A lone phenylalanine supplied the only aromatic ring in this site on the molybdenum cofactor carrier from Alphaproteobacteria, a surface otherwise made of a valine-rich strand, glycine-rich loops and helices bearing charged side chains. A 63-residue minibinder was varied against it, with each set of mutations made on the best sequence so far, called the working design. All structures were modeled, and every verdict on binding was a prediction drawn from those models rather than a measurement.

Target sequence: MVTVISGGQTGPDRAALEAAIATGTPYGGWCPKGGWAEDMPEPPGLLALYPNLRETPSDKPEQRTDWNVRDSDALLVLVGREGLGVSTGTERAVRHAVSSGKPVCVASVAEQEAGDRVRAFLRPFTGKPVCIAGPRESESPGLQAAALSKLQPVLAALIN

Starting binder: MKSLLIDLTVTRRGLRELGRSERFERLVRAASRRGNFTLRIRTAPDGLTAEEFLDEFERRLAQ

Co-folded model of the target and the binder:
Amino acid sequence: MVTVISGGQTGPDRAALEAAIATGTPYGGWCPKGGWAEDMPEPPGLLALYPNLRETPSDKPEQRTDWNVRDSDALLVLVGREGLGVSTGTERAVRHAVSSGKPVCVASVAEQEAGDRVRAFLRPFTGKPVCIAGPRESESPGLQAAALSKLQPVLAALIN
Amino acid sequence: MKSLLIDLTVTRRGLRELGRSERFERLVRAASRRGNFTLRIRTAPDGLTAEEFLDEFERRLAQ
Repeated sequence: MVTVISGGQTGPDRAALEAAIATGTPYGGWCPKGGWAEDMPEPPGLLALYPNLRETPSDKPEQRTDWNVRDSDALLVLVGREGLGVSTGTERAVRHAVSSGKPVCVASVAEQEAGDRVRAFLRPFTGKPVCIAGPRESESPGLQAAALSKLQPVLAALIN
Repeated sequence: MKSLLIDLTVTRRGLRELGRSERFERLVRAASRRGNFTLRIRTAPDGLTAEEFLDEFERRLAQ
């Protein structure tokens, strides 16, 4: 199995944590100081729900994005039909991963083959940390549920 | 739509330039709207320049 690294934000970040918990996949990562997410604006926020997350010194999401990529061997991004352009935070993650020489897979939850491609991408990283990211729910409504539907079977398959 | 694989080797200078490139950012956005893609960018002294990489990325995206 991989270790899921996530910032805990709505969208694919949250879907990754929920898929990891549901499948017994280990998870970790950094969240902003105070546990901030757009749906949890008040401390302790994410820290109350996801005890394996650690908070960055900054309350700016950019630091936790950079640190999550730094601490991972690969980046998986899930998007809806709008692609990456709706999310400056997700574009930052991709830019940071590329600059660090780390492989990046971008998968659309709208594609029937997305699950198979994600599984193939993740398989070489068994025993390694992989960052999972994507647009916030406010940036791509419906993406969190769709990302969870794709990720949960993939993580389950990787346990065996 | 078929998955796009970008598995190419660039110089170290090339990698740094890609990390600051607006053209790279635009190509990644365009790829992300078309479906699944994967980037594996390695470095070597005889690798592509950033410009050569970007020309090839654009060529593959246009197919």

At the start, the binder's second helix lay against target Leu84, Glu91, Arg95 and Val98. Its second strand paired, backbone to backbone, with target Val104 and Val106.

The first design was Leu15→Arg/Arg29→Phe. Binder Leu15, in the first helix, had rested on target Val98, while Arg29, in the second, had touched target Gly85 and formed a salt bridge with Glu91. The pair scored far below the start. Arg15 hydrogen-bonded to the backbone of target Ser99 and met Gly101, and Phe29 lay against target Leu84, Gly85 and Glu91. These contacts probably failed to repay the loss of hydrophobic packing and a charge pair.

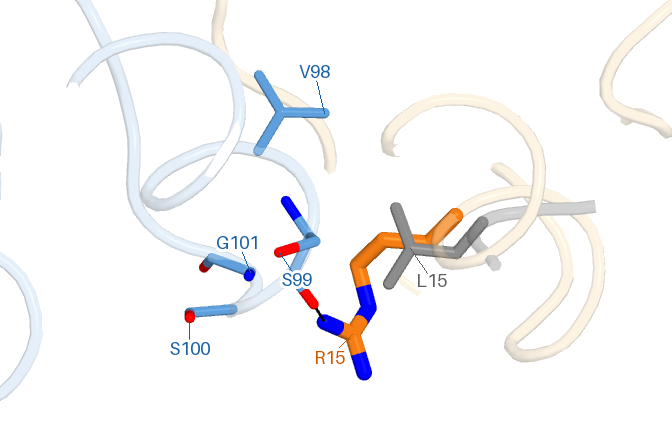
Leu15→Arg beside target Val98, Ser99, Ser100 and Gly101, with the old side chain gray, the new one orange and target residues blue. The close-ups each come from a single predicted structure, whose polar contacts are dashed; the text counts only contacts that most of the models share.

Leu15→Gln/Arg29→Tyr replaced the same partners of target Val98 and Glu91, and was expected to be a much weaker binder. Gln15 stayed against target Val98 and hydrogen-bonded to its backbone, while Tyr29 covered target Leu84, Gly85 and Glu91. Neither aromatic residue at position 29 could form the salt bridge, a plausible shared cause, although both designs also removed Leu15.

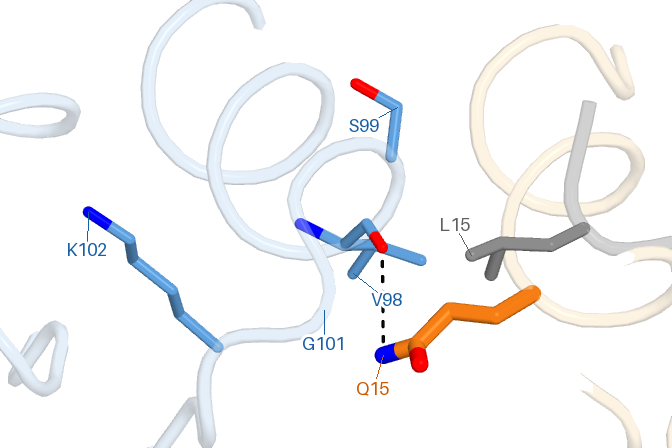
Leu15→Gln with target Val98, Ser99, Gly101 and Lys102.

Next came Ser32→Gln/Asn36→Phe. Binder Ser32, in the second helix, had nestled against target Gly83 and Leu84, hydrogen-bonding to the latter's backbone. The loop residue Asn36 had touched target Ala107 and Arg117 and bonded to the backbone of Ser108. The change was computed to be highly unfavorable. The binder could not be placed reliably, perhaps because larger side chains did not fit where short polar ones had approached the target backbone.

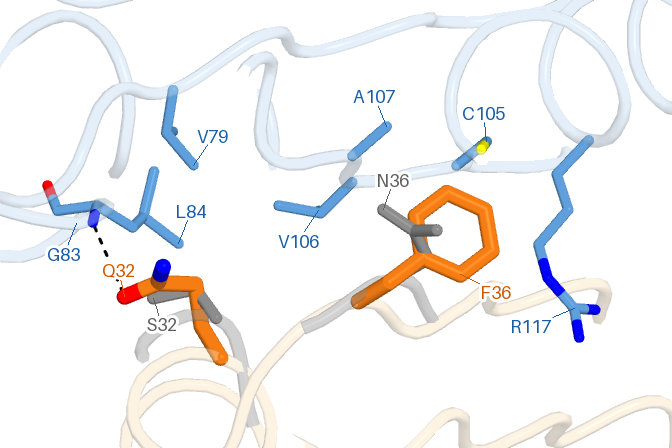
Ser32→Gln/Asn36→Phe among target residues including Gly83, Leu84, Ala107 and Arg117.

Phe24→Tyr added a hydroxyl to a second-helix ring that had leaned on target Val98. This design underperformed badly in silico, and its binding geometry was uncertain. With no dependable contacts to inspect, one possible reading was that this nonpolar patch offered the hydroxyl no partner to replace water.

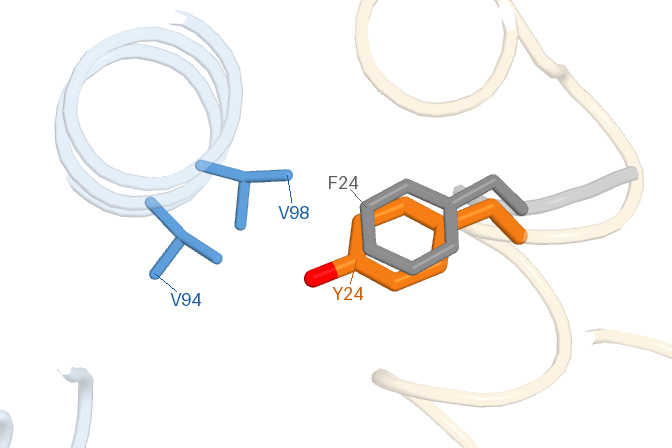
Phe24→Tyr next to target Val94 and Val98.

Ser32→Gln/Asn36→Ile changed the binder residues that had bonded to the backbones of target Leu84 and Ser108. It scored far below the working design. In a shifted pose, Gln32 kept the bond to target Leu84, whereas Ile36 touched target Glu111 in place of the asparagine's partners. Either extra bulk at position 32 or the lost polar group at 36 could have been responsible.

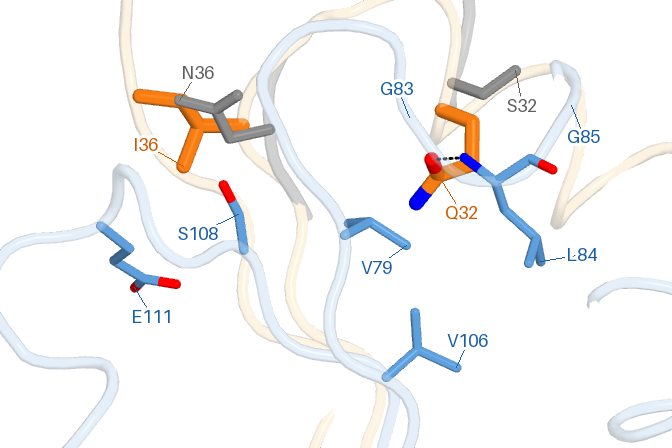
Ser32→Gln/Asn36→Ile near target Gly83, Leu84, Ser108 and Glu111, with the old binder overlaid on the new pose.

Phe37→Thr altered the second strand, where the phenylalanine had packed against target Val106 and paired with its backbone. The mutation was computed to be highly favorable, and it entered the working design. Thr37 itself only grazed the target, but the binder moved. Binder Ser3 gained a hydrogen bond to target Glu111, and binder Leu4 and Leu5 engaged target Arg117, while the Asn36 bond to target Ser108 and the Thr38 contact with target Phe121 disappeared. Threonine suits strands, and removing the ring may have let the whole binder settle differently.

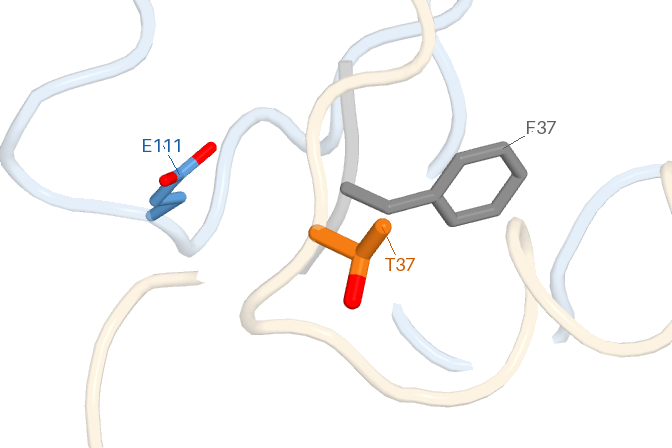
Phe37→Thr and target Glu111, with the old binder overlaid on the new pose.

Leu39→Glu put a charge on the same strand, at a residue that now packed against target Val106 and paired with its backbone. A much weaker binder was expected, and no trustworthy pose emerged. Burying a carboxylate against valine is costly, which may have disrupted the strand pairing.

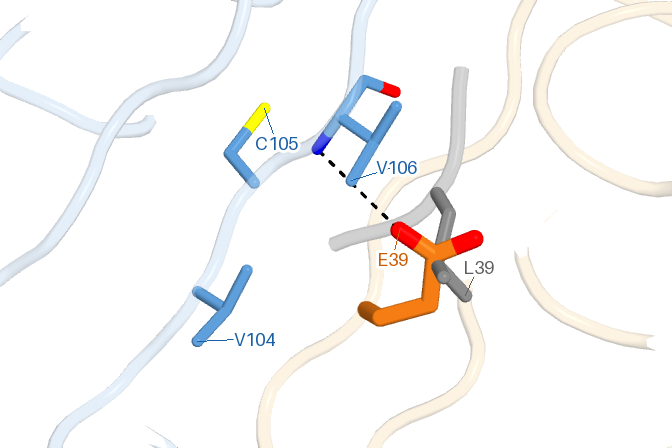
Leu39→Glu opposite target Val104, Cys105 and Val106.

In Ser3→Lys/Arg12→Gln, the outgoing loop serine had hydrogen-bonded to target Glu111 and Glu113, and the first-helix arginine had just brushed target Gly101. The design underperformed severely in silico and had no well-defined placement. Lysine might have seemed a natural partner for glutamates, and the contacts did not explain the result.

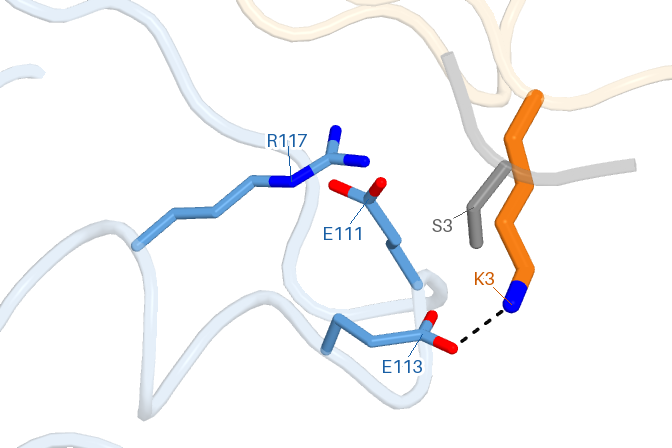
Ser3→Lys with target Glu111, Glu113 and Arg117.

Arg12→Val/Leu15→Arg lay wholly in the first helix, where Arg12 had skimmed target Gly101 and Leu15 had rested on target Val98, Gly101 and Lys102. It scored far below the working design. Val12 found no lasting partner and Arg15 made only glancing contact. The binder slid back to its original strand pairing and lost the contacts of its residues 3 to 5. Both designs containing Arg15 had fared poorly, suggesting that a long charged side chain fitted badly here, though neither isolated it.

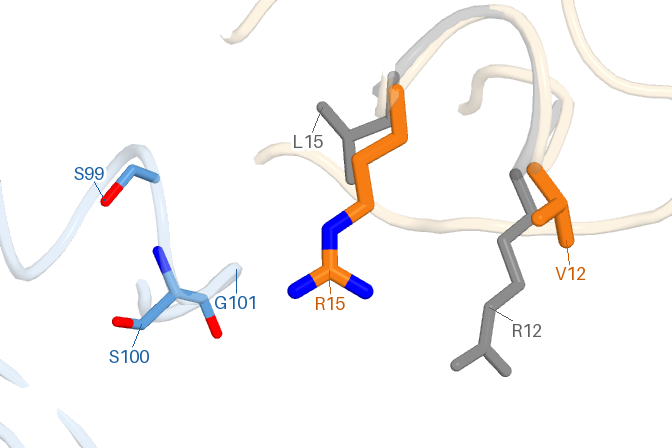
Arg12→Val/Leu15→Arg by target Ser99, Ser100 and Gly101, with the old binder overlaid on the new pose.

Ser32→Ala/Arg40→Ile removed the hydroxyl beside target Leu84, along with a second-strand arginine that had lain on target Cys105 and Phe121 and bonded to the backbone of Arg117. The combination was computed to be strongly unfavorable. Ile40 retained the packing, but Ala32 scarcely reached the target loop. Both hydrogen bonds to the target backbone were gone, and either loss might have mattered.

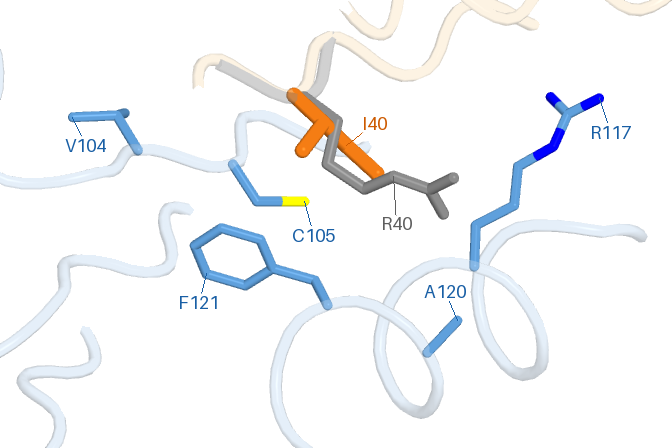
Arg40→Ile among target Val104, Cys105, Arg117, Ala120 and Phe121.

Ser3→Glu/Glu25→Met replaced the serine bonded to target Glu111 and Glu113 and a second-helix glutamate salt-bridged to target Arg95. It outperformed the working design in silico, and both mutations were carried forward. The pose shifted, with Glu3 forming a salt bridge to target Arg117 despite the nearby negative charge of target Glu113. Met25 spread across target Glu91, Val94 and Arg95. Methionine plausibly suited their nonpolar portions, but its share of the gain could not be separated from that of Glu3.

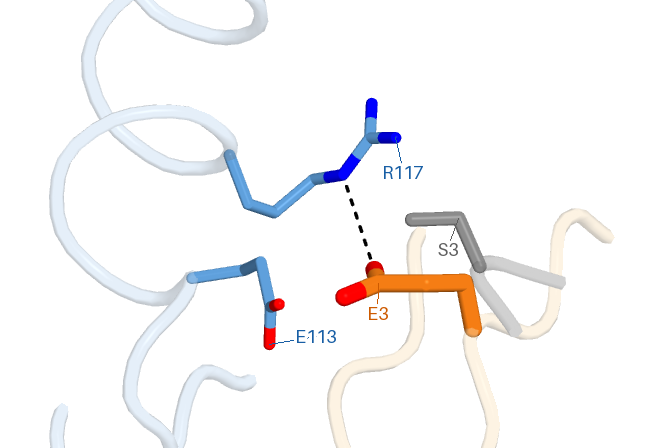
Ser3→Glu with target Glu113 and Arg117, the old binder overlaid on the new pose.

Thr37→Ser took a methyl group from a residue that, in the current pose, paired with the backbone of target Val106. The result was expected to be a weaker binder. Ser37 made only faint contact, the binder shifted, and its Glu3 lost the salt bridge to target Arg117. Threonine's branched side chain may have steadied the strand better than serine, without the bulk of phenylalanine.

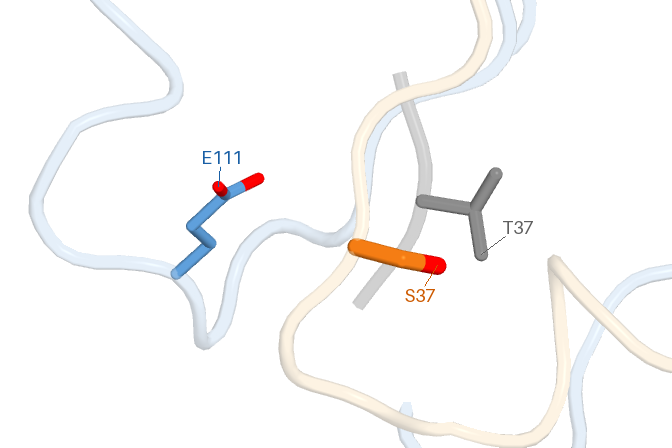
Thr37→Ser and target Glu111, with the old binder overlaid on the new pose.

Asn36→Asp/Arg40→Trp followed. Binder Asn36 had again been touching target Ala107 and Arg117 and bonding to Ser108, while Arg40 had only grazed target Pro103 and Phe121. This design scored about level with the working design and was not kept. Trp40 covered target Cys105, Arg117, Ala120 and Phe121, but Asp36 was nearly disengaged, and binder Glu3 lost its salt bridge as the pose moved. The gains and losses may have canceled.

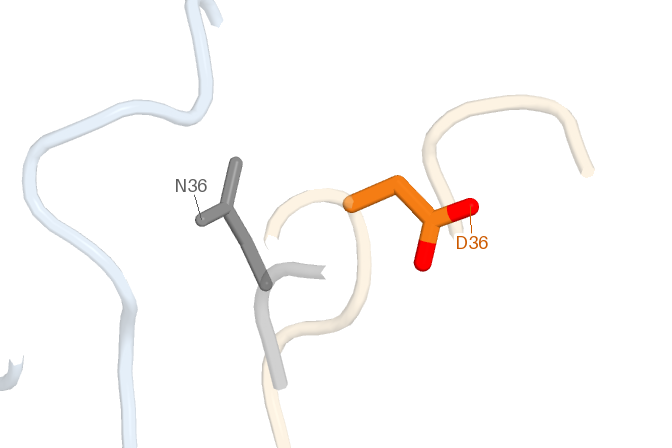
Asn36→Asp, with the old binder overlaid on the new pose and no target residue near enough to draw.

Leu15→Gly/Arg40→Ile removed the leucine resting on target Val98 and Ser99 and the arginine loosely adjoining target Phe121. It scored above the working design and took its place. Gly15 hardly met the target, while Ile40 packed against target Cys105 and Phe121. Binder Leu5 regained target Arg117, although Asn36 lost its bond to target Ser108. Isoleucine's fit to a nonpolar patch was a plausible contribution, but it had also appeared in the unfavorable design with Ala32, so its value probably depended on the pose or was masked there by its partner.

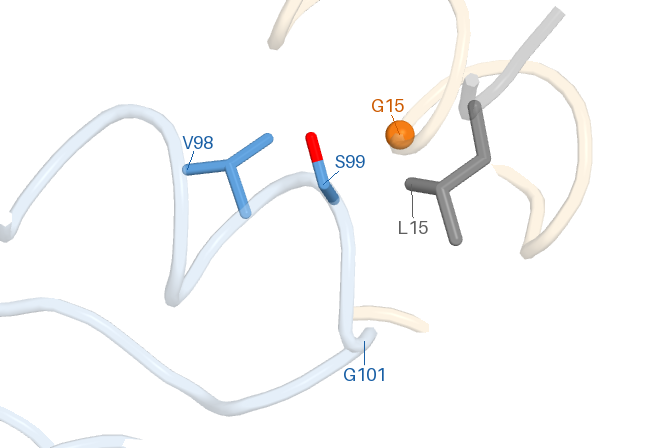
Leu15→Gly beside target Val98, Ser99 and Gly101.

Arg33→Asn shortened a second-helix residue at the fringe of target Arg81, Glu82 and Gly83. It was computed to be roughly neutral, leaving the working design unchanged. Asn33 remained just as peripheral, which probably explained the small effect. Elsewhere, binder Thr38 gained a hydrogen bond to target Glu111, and binder Val28 left target Leu84.

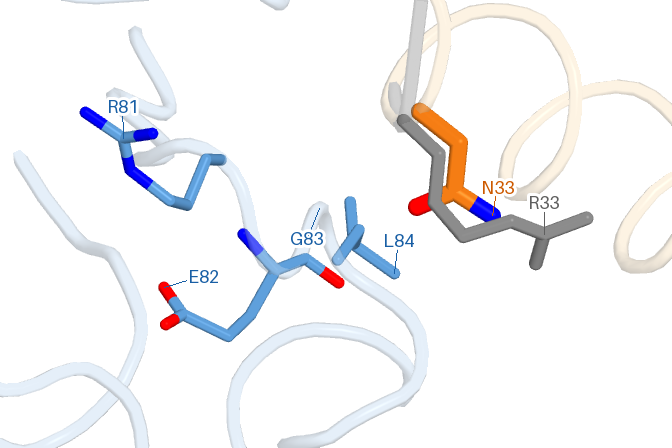
Arg33→Asn alongside target Arg81, Glu82, Gly83 and Leu84.

Arg12→Glu/Phe24→Arg reversed a charge that had touched target Gly101 and replaced the ring lying on target Val94 and Val98. The design underperformed in silico. Neither new side chain held a stable contact, and binder Glu3 lost its salt bridge to target Arg117. As with tyrosine, a more polar residue at position 24 seemed ill suited to the valines, though Glu12 may have contributed.

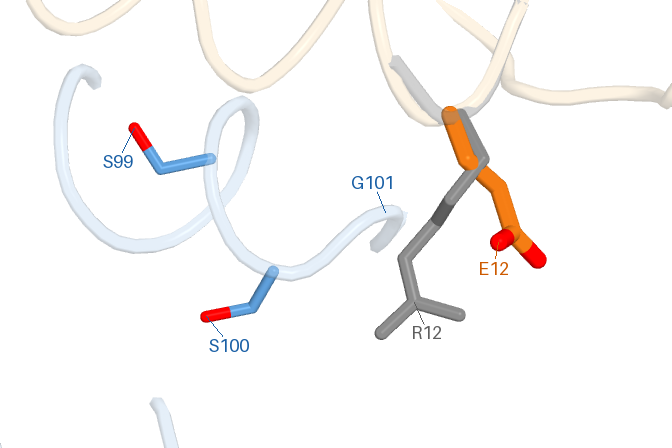
Arg12→Glu near target Ser99, Ser100 and Gly101.

The best design overall carried Ser3→Glu/Leu15→Gly/Glu25→Met/Phe37→Thr/Arg40→Ile. It was expected to be a much stronger binder than the start, and its interface was modeled with confidence.

Final binder: MKELLIDLTVTRRGGRELGRSERFMRLVRAASRRGNTTLIIRTAPDGLTAEEFLDEFERRLAQ

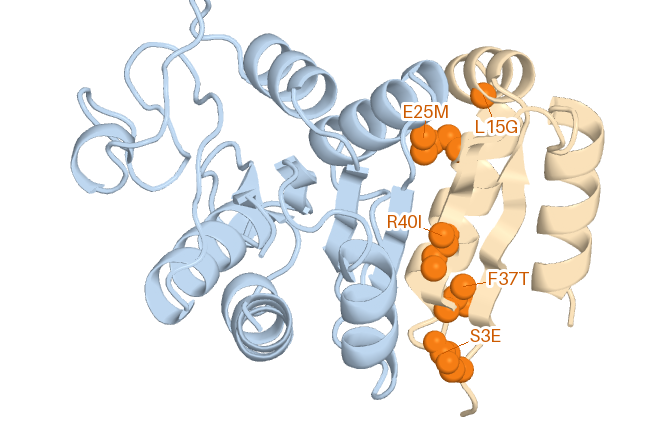
The whole final complex, with the target pale blue, the binder pale orange and side chains that differ from the start shown as orange spheres.

The predictions favored a binder that paired a strand with the target's own, with binder Leu39 opposite target Val106 and binder Ile41 opposite target Val104. Along that strand, threonine was preferred to phenylalanine or serine at position 37, and leucine to glutamate at 39. Binder Ile40 offered a nonpolar partner to target Cys105 and Phe121. On the second helix, the favored arrangement placed hydrophobic Phe24 and Met25 around target Val94, positive Arg29 against target Glu91, and the small hydrogen-bond donor Ser32 at the backbone of target Leu84. Binder Glu3 paired with target Arg117, and position 15 could do without a side chain, although the mutations at 3, 15, 25 and 40 were supported only in pairs.

The clearest things to avoid were a hydroxyl on the ring at binder position 24 and a negative charge at 39. With less certainty, because mutations came together, the predictions also disfavored long polar residues at 15, aromatic rings at 29, replacing the serine at 32, and bulky hydrophobic side chains at 36.